# Substitutions in an antibody Fv directed at a RelE/ParE family toxin

A proline in the loop between two helices is the most distinctive residue of this site, which also takes in nonpolar and charged side chains on both helices and part of a strand. The target is a type II toxin-antitoxin system RelE/ParE family toxin from Actinomycetota, and the binder is an antibody Fv. All structures and binding outcomes here are computed, and none has been measured.

Target sequence: MTQELRVHSDARREFNDAIDYYERESPGLGLLFTDEVDAGFARIRKHPGAAPQVAKDVRKLVLAKFPYNLIYETREDSLRILAVAHQRKRPYYWRGRR

Starting Fv: VH: QVQLQQSGADLVRPGASVKLSCTASGFFQLNLDFHWVKQRPEQGLEWIGRINIDRGEIKYAPKFQDKATLTADTSSNTAYLQLSSLTSEDTAVYYCGRPGASGSWGQGTTLTVSS VL: DIVMTQSQKLMSTSVGDRVSITCKASQIVEGAVAWYQQKPGQSPKPLIYLASIRATGVPDRFTGSGSGTDFTLTINNVQSDDLADYFCLQMYNPSYTFGAGTKLELK

This is the structural model for those sequences.
């Protein structure tokens, strides 16, 4: 029914680093960030083509409450999260993760 | 939705060790921390600790630091709670879980320590 | 350890009532409080996290409020299905700690 969603190891690291950062800023804020990313992944699985393209077969979902983007690649039968990218990162820094 | 499936009930002798498991399935890469909770009727709910399944980073409640050992197997999305030197005080229901809007708790594992 | 105190161990109510269950932290926990519902023989079910955010699938008659040290779970229009134990949890500082619980029952 839904496509399998896989997360690149560097995207996992970025996710964990962001959680640690927000938890240091305020206890519980890391949990809120996690919920926002989880909701983003659910939206990607449900509507993989809804977010704007940023490269061939790569799309960017902008998170509403945090300065992060979810960068994902669409494939025939699967989805890959390439980055949990802070908006201040250089554009396309995740290119080598394809 | 993440679903957490815990290992079955166990009956063990005092002094032994036991290893309880908790396996996550479903939409999973987003739940990196597994929490463990002990429940006894007269003592309520007690937080044992947490483990980050990807990094293996662990925090224990001080009360459980010498009783519990948390481990994980990332390839099977499974967290483990090992309890050592069992006594009647370890008789309880043990839950694994994750807080938050999409959080969930496993069904619980009843551990009985009896001679 | 941060102590979470639920001063009311038992509350009697009627269907349709509004009830408020309180939880007080022994120090400031900055809104890092969750609420759980537990019925006999069942695992805890999340209701509220970060003091005021409803968990997925929780009816809007459950609301959470408070910050700092004083937290409240409010149930509007109590239903018979709401009869359960209710626990607060602080997630501000490990070791995380639960309140002792408040049992809600019918008069």

Numbering runs sequentially along each chain and follows no antibody scheme. Each variant is built on and compared with the template, the best design up to that point.

## Heavy-chain F27G

Heavy-chain F27, in CDR-H1, lies against target L5, F41, A42 and R45. F27G brings no appreciable change in predicted binding and is not kept. Glycine makes no steady target contact, but neighboring heavy-chain F28 now reaches target L5, which may offset the loss.

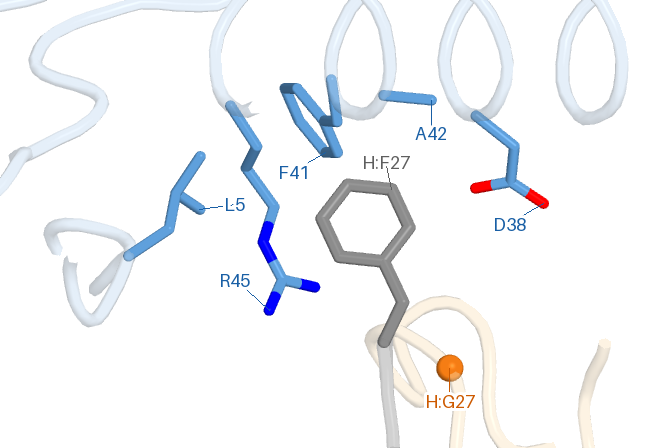
Heavy-chain F27G near target L5, F41, A42 and R45, with the old side chain in gray, the new one in orange and target residues in blue. Dashes in these pictures mark polar contacts in a single prediction; some don't hold up in repeat predictions, and the text doesn't count them.

## Heavy-chain L30M/light-chain L50R

Heavy-chain L30, in CDR-H1, contacts target F41, while light-chain L50, in CDR-L2, rests against target G28 and L32. With L30M/L50R in place, the binder is predicted to outperform the template, and both substitutions carry forward.

The methionine reaches target V7 and F15 as well as F41, and its backbone hydrogen-bonds to target D38. The arginine retains the leucine's contacts and adds hydrogen bonds to target S26 and the P27 backbone. Light-chain Y49 loses its packing against target D35. A flexible nonpolar chain plausibly suits the aromatic patch, and a long hydrogen-bond donor the loop, but their contributions cannot be separated.

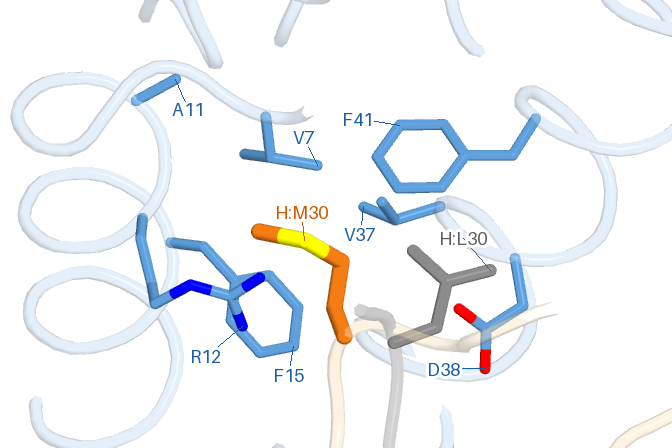
Heavy-chain L30M near target V7, F15, D38 and F41.

## Heavy-chain L32V

Heavy-chain L32, in CDR-H1, only grazes target R12. Predicted binding holds with L32V, and the template stays. The shorter valine has no steady target contact, while heavy-chain D54 gains a salt bridge to target R12 without evident net benefit. The leucine's contact seems dispensable.

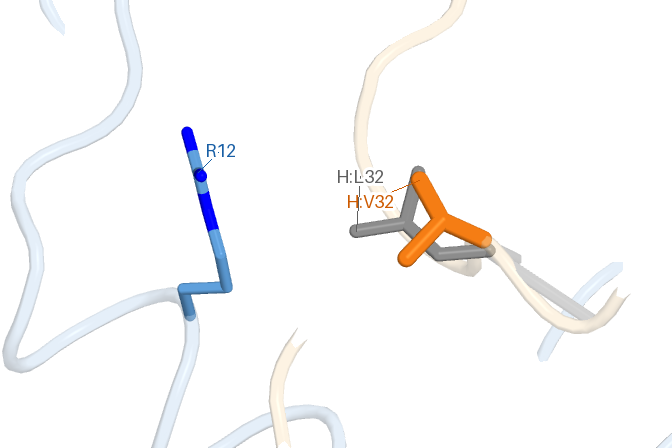
Heavy-chain L32V near target R12.

## Heavy-chain F27I

In the template, heavy-chain F27 touches target L5, F41 and R45. F27I is expected to make binding neither stronger nor weaker, and is set aside. Like glycine, isoleucine has no lasting contact with the target, suggesting that the ring contributes little.

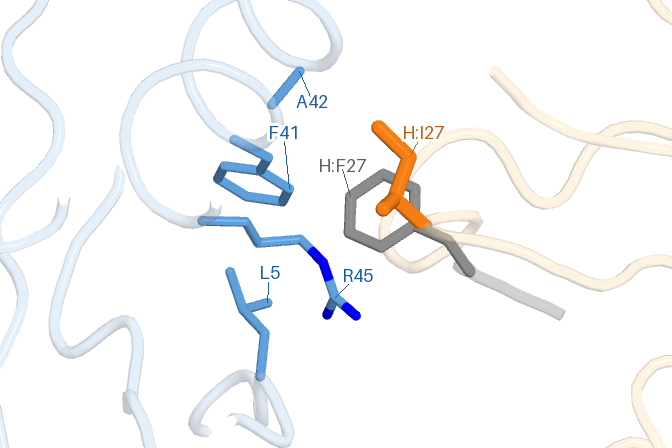
Heavy-chain F27I near target L5, F41 and R45.

## Heavy-chain Q29S

Heavy-chain Q29, in CDR-H1, lies against target D38. Q29S is a predicted improvement on the template and is adopted. Serine hydrogen-bonds to D38, probably because its short side chain places a hydroxyl well for the carboxylate. Elsewhere, light-chain Y49 regains its packing against target D35, and heavy-chain N31 loses contact with target T34.

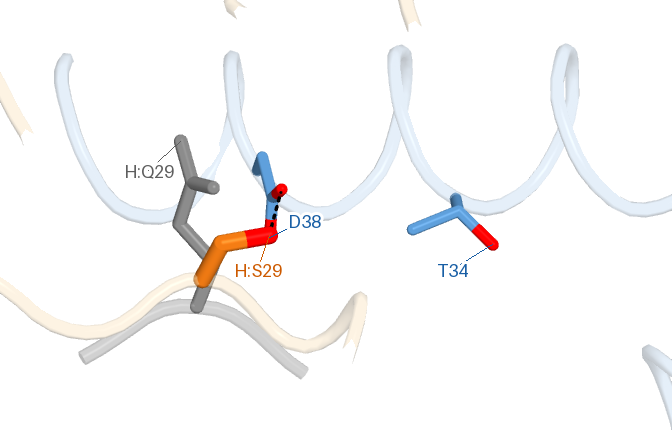
Heavy-chain Q29S near target T34 and D38.

## Heavy-chain P99L

Heavy-chain P99, in CDR-H3, sits against target L31. With P99L, the binder surpasses the template in predicted binding, and the leucine is retained. It only brushes target L31, and light-chain Y49 loses both its hydrogen bond and its packing with target D35. The contacts do not explain the gain, although removing proline may let the loop settle differently.

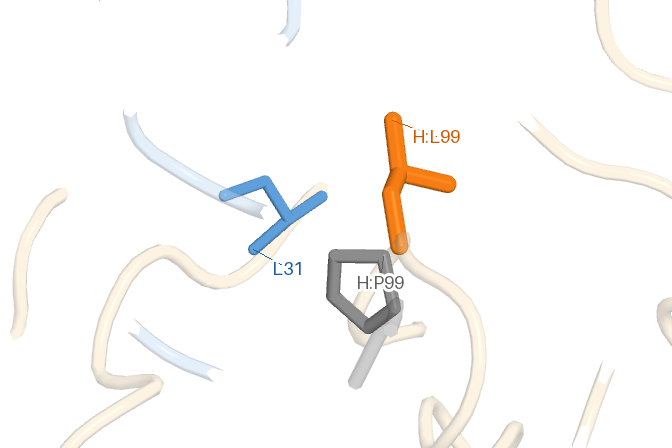
Heavy-chain P99L near target L31.

## Heavy-chain F28Y/light-chain R50Q

Heavy-chain F28, in CDR-H1, contacts target V7 and F41. Light-chain R50 hydrogen-bonds to target S26 and the P27 backbone and lies along G28 and L32. Computed binding stays about level with F28Y/R50Q, and neither is kept.

Tyrosine preserves the phenylalanine's contacts. Glutamine keeps the arginine's packing and hydrogen-bonds to the backbone of target P27 and G28, while light-chain E30 takes over the bond to target S26. The loop thus appears to accept a neutral donor, unless opposing effects of the two substitutions cancel.

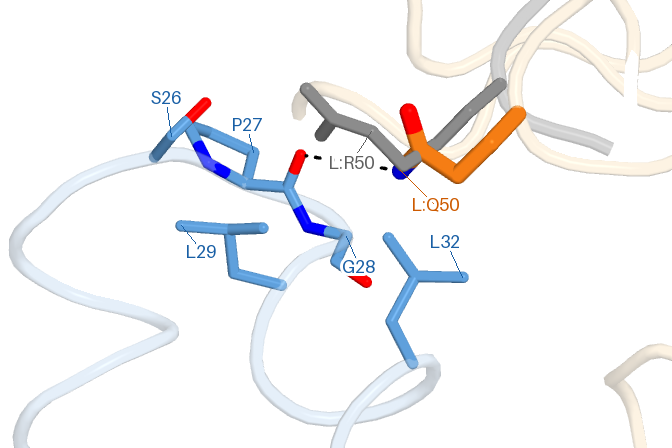
Light-chain R50Q near target S26, P27, G28 and L32.

## Heavy-chain M30P

Heavy-chain M30 contacts target F15 and F41, and its backbone hydrogen-bonds to target D38. M30P is expected to make binding much weaker and is discarded.

Proline still meets F15 and F41 and adds target R12, but the bond to D38 disappears, as does the contact of heavy-chain F28 with target V7. New contacts of heavy-chain N31 with target T34 and light-chain M91 with target L31 do not compensate. The likely cause is that proline has no backbone NH to donate and constrains the shape of CDR-H1.

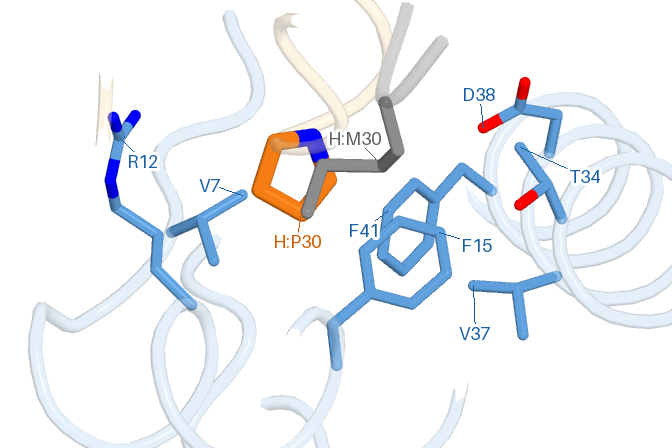
Heavy-chain M30P near target V7, R12, F15, D38 and F41.

## Heavy-chain S29E/L32E

Heavy-chain S29 hydrogen-bonds to target D38, and heavy-chain L32 is in marginal contact with target R12. S29E/L32E is a large predicted regression from the template and is dropped. The variant cannot be placed reliably on the target, so its contacts are unknown. Repulsion between heavy-chain E29 and target D38 is plausible, but neither glutamate is tested alone.

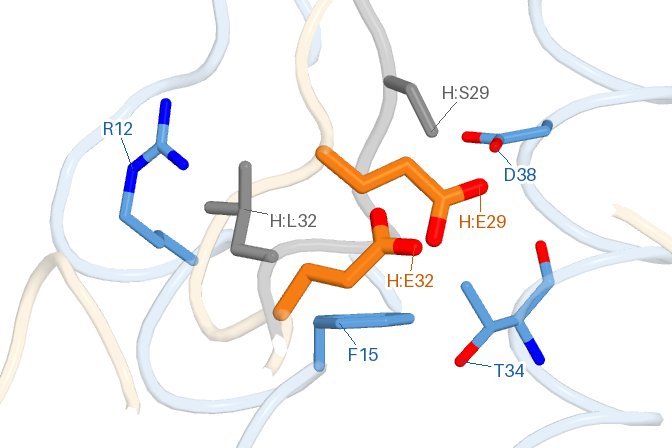
Heavy-chain S29E/L32E, laid onto the earlier design's pose, near target R12, F15, T34 and D38.

## Light-chain Y49P

Light-chain Y49, a framework residue just before CDR-L2, rests against target L31 and L32. With Y49P, the binder roughly matches the template in predicted binding, and the tyrosine stays. Proline makes no steady target contact, while light-chain A32 gains one with target P27. The tyrosine's packing appears replaceable in this template.

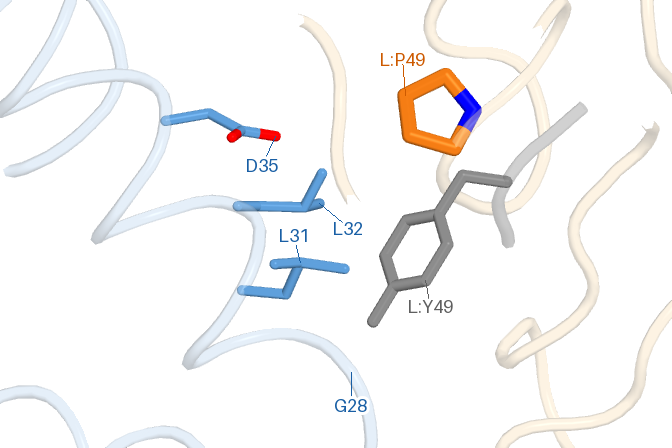
Light-chain Y49P near target L31 and L32.

## Heavy-chain F27L

Heavy-chain F27 now contacts only target R45. Modelled binding is essentially unchanged with F27L, which is not adopted. Leucine also fails to engage the target, reinforcing the inference that this position is peripheral.

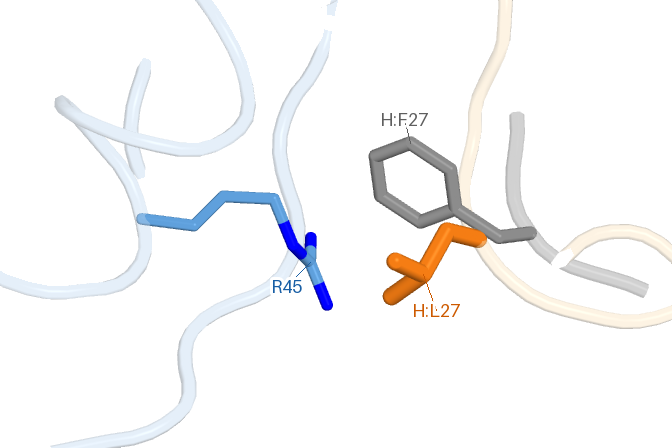
Heavy-chain F27L near target R45.

## Heavy-chain L99R

Heavy-chain L99 makes only light contact with target L31. L99R is expected to weaken binding, and the leucine remains. Arginine packs more fully against L31, so additional contact is not enough. Its charge may be poorly accommodated beside this nonpolar residue, where the uncharged leucine fares better.

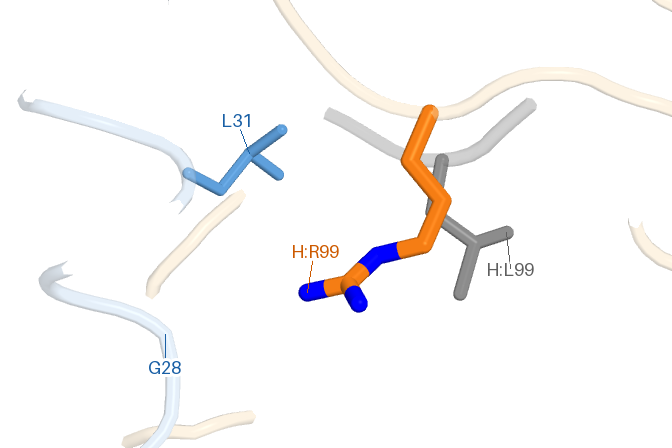
Heavy-chain L99R near target G28 and L31.

## Heavy-chain R55Y

Heavy-chain R55, in CDR-H2, lies against target N16 and forms a salt bridge with target D20. R55Y is predicted to fall far below the template and is rejected. Tyrosine keeps the contact with N16 and adds a hydrogen bond to it, but cannot pair its charge with D20 as arginine does. The lost salt bridge probably outweighs the new bond.

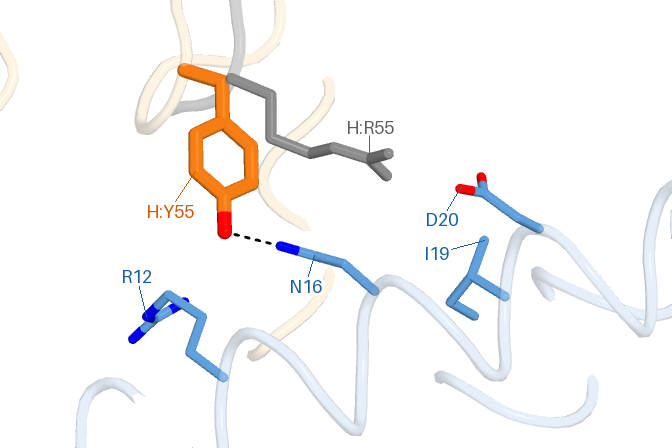
Heavy-chain R55Y near target N16 and D20.

## Light-chain R50K/M91I

Light-chain R50 hydrogen-bonds to target S26 and the P27 backbone and contacts G28 and L32. Light-chain M91, in CDR-L3, just reaches target P27. With R50K/M91I, the binder is predicted to outperform the template, and both substitutions carry forward.

Lysine preserves the arginine's interactions and also meets target L29, while isoleucine lightly touches target P27 and G28. A slimmer donor may fit the loop more closely, and the branched isoleucine may steady CDR-L3, but neither effect is isolated.

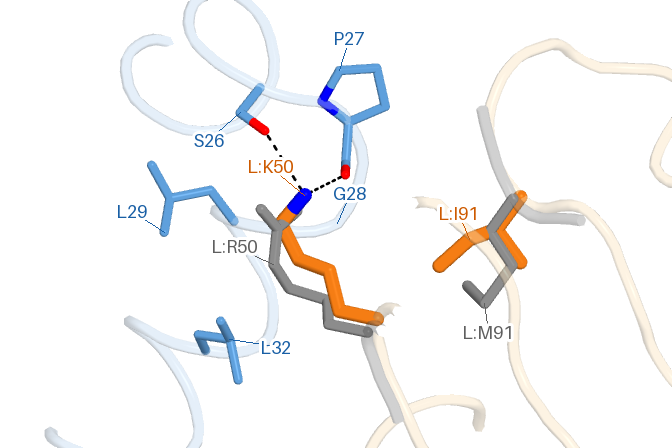
Light-chain R50K/M91I near target S26, P27, G28, L29 and L32.

## Heavy-chain R55Q

Heavy-chain R55 still contacts target N16 and pairs with target D20. Predicted binding worsens with R55Q, and the template stands. Glutamine only skims N16 and forms no salt bridge, and a new contact between heavy-chain M30 and target R12 does not make up the difference. Polarity without charge appears insufficient here.

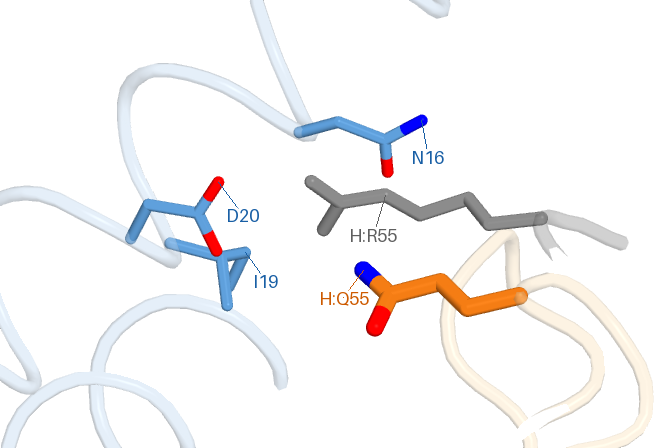
Heavy-chain R55Q near target N16 and D20.

## Heavy-chain R55M/light-chain Y92W

Heavy-chain R55 engages target N16 and D20, while light-chain Y92, in CDR-L3, sits against target P27. R55M/Y92W is expected to make binding much weaker and is not kept. Tryptophan maintains the P27 contact, whereas methionine scarcely reaches N16 and loses the salt bridge. That loss fits the other heavy-chain R55 variants, although a cost from the bulkier tryptophan cannot be excluded.

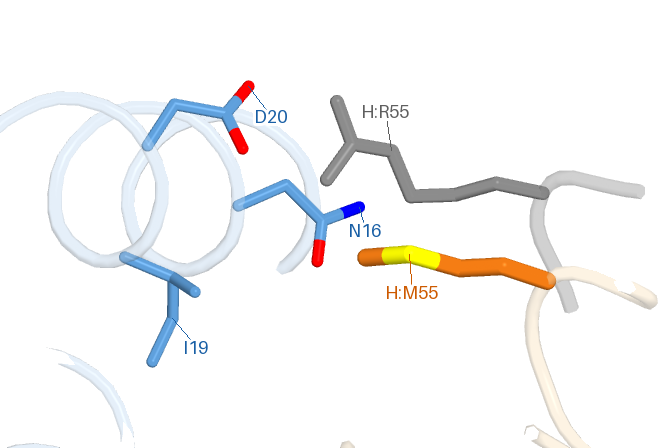
Heavy-chain R55M near target N16 and D20.

## Light-chain E30L/I91L

Light-chain E30, in CDR-L1, grazes target P27, and light-chain I91 grazes P27 and G28. E30L/I91L is a large regression in predicted binding, and the template is unchanged. Light-chain L30 lies against P27, light-chain L91 lightly touches target E23, P27 and L31, and heavy-chain M30 gains contact with target R12. These contacts do not account for the decline, and neither substitution can be singled out.

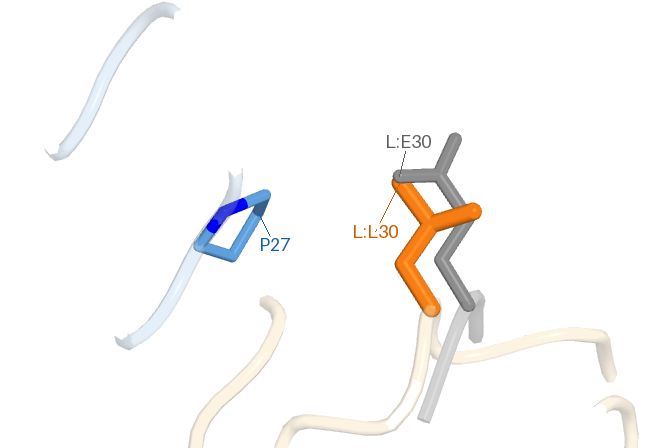
Light-chain E30L near target P27.

## The resulting design

The best design overall carries heavy-chain Q29S/L30M/P99L and light-chain L50K/M91I. It is predicted to bind far better than the starting Fv, and its interface is modelled with confidence.

Final Fv: VH: QVQLQQSGADLVRPGASVKLSCTASGFFSMNLDFHWVKQRPEQGLEWIGRINIDRGEIKYAPKFQDKATLTADTSSNTAYLQLSSLTSEDTAVYYCGRLGASGSWGQGTTLTVSS VL: DIVMTQSQKLMSTSVGDRVSITCKASQIVEGAVAWYQQKPGQSPKPLIYKASIRATGVPDRFTGSGSGTDFTLTINNVQSDDLADYFCLQIYNPSYTFGAGTKLELK

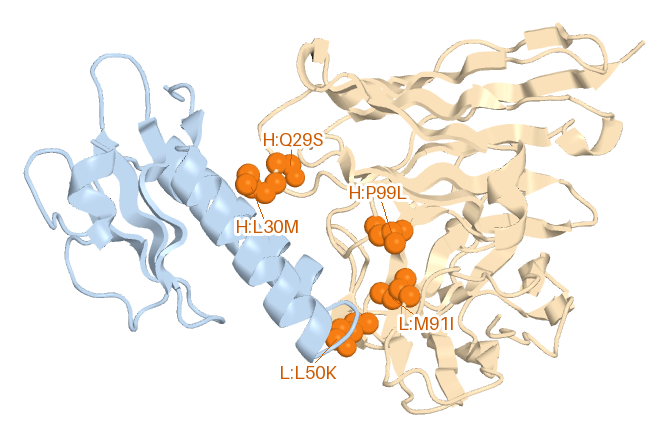
The whole final complex, with the target in pale blue, the binder in pale orange and side chains that differ from the start as orange spheres.

## What the predictions favor

At the target's nonpolar patch, the predictions favor an aromatic ring at heavy-chain 28, against target L5, V7 and F41, and a flexible nonpolar residue such as methionine at heavy-chain 30, against target F15 and F41. Target D38 is best served by a small hydroxyl side chain at heavy-chain 29 and a free backbone NH at heavy-chain 30. Target D20 calls for a positive partner, supplied by heavy-chain R55, and every uncharged replacement tried belongs to a variant with weaker predicted binding.

At the target's S26–G28 loop, the preference is for a long hydrogen-bond donor at light-chain 50 that can also lie along target L29 and L32. Lysine there, paired with light-chain I91, fares best. Light-chain A32 and Y92 flank target P27, and light-chain Y49 and I53 contact target L32, although Y49 appears replaceable. Heavy-chain 99, near target L31, favors leucine, while heavy-chain 27 tolerates every replacement tried.

The predictions argue against proline at heavy-chain 30, arginine at heavy-chain 99, loss of the charge at heavy-chain 55, and the pairs heavy-chain S29E/L32E and light-chain E30L/I91L. Added contact alone is a poor guide on this target, especially when it comes at the expense of an interaction with target D20 or D38.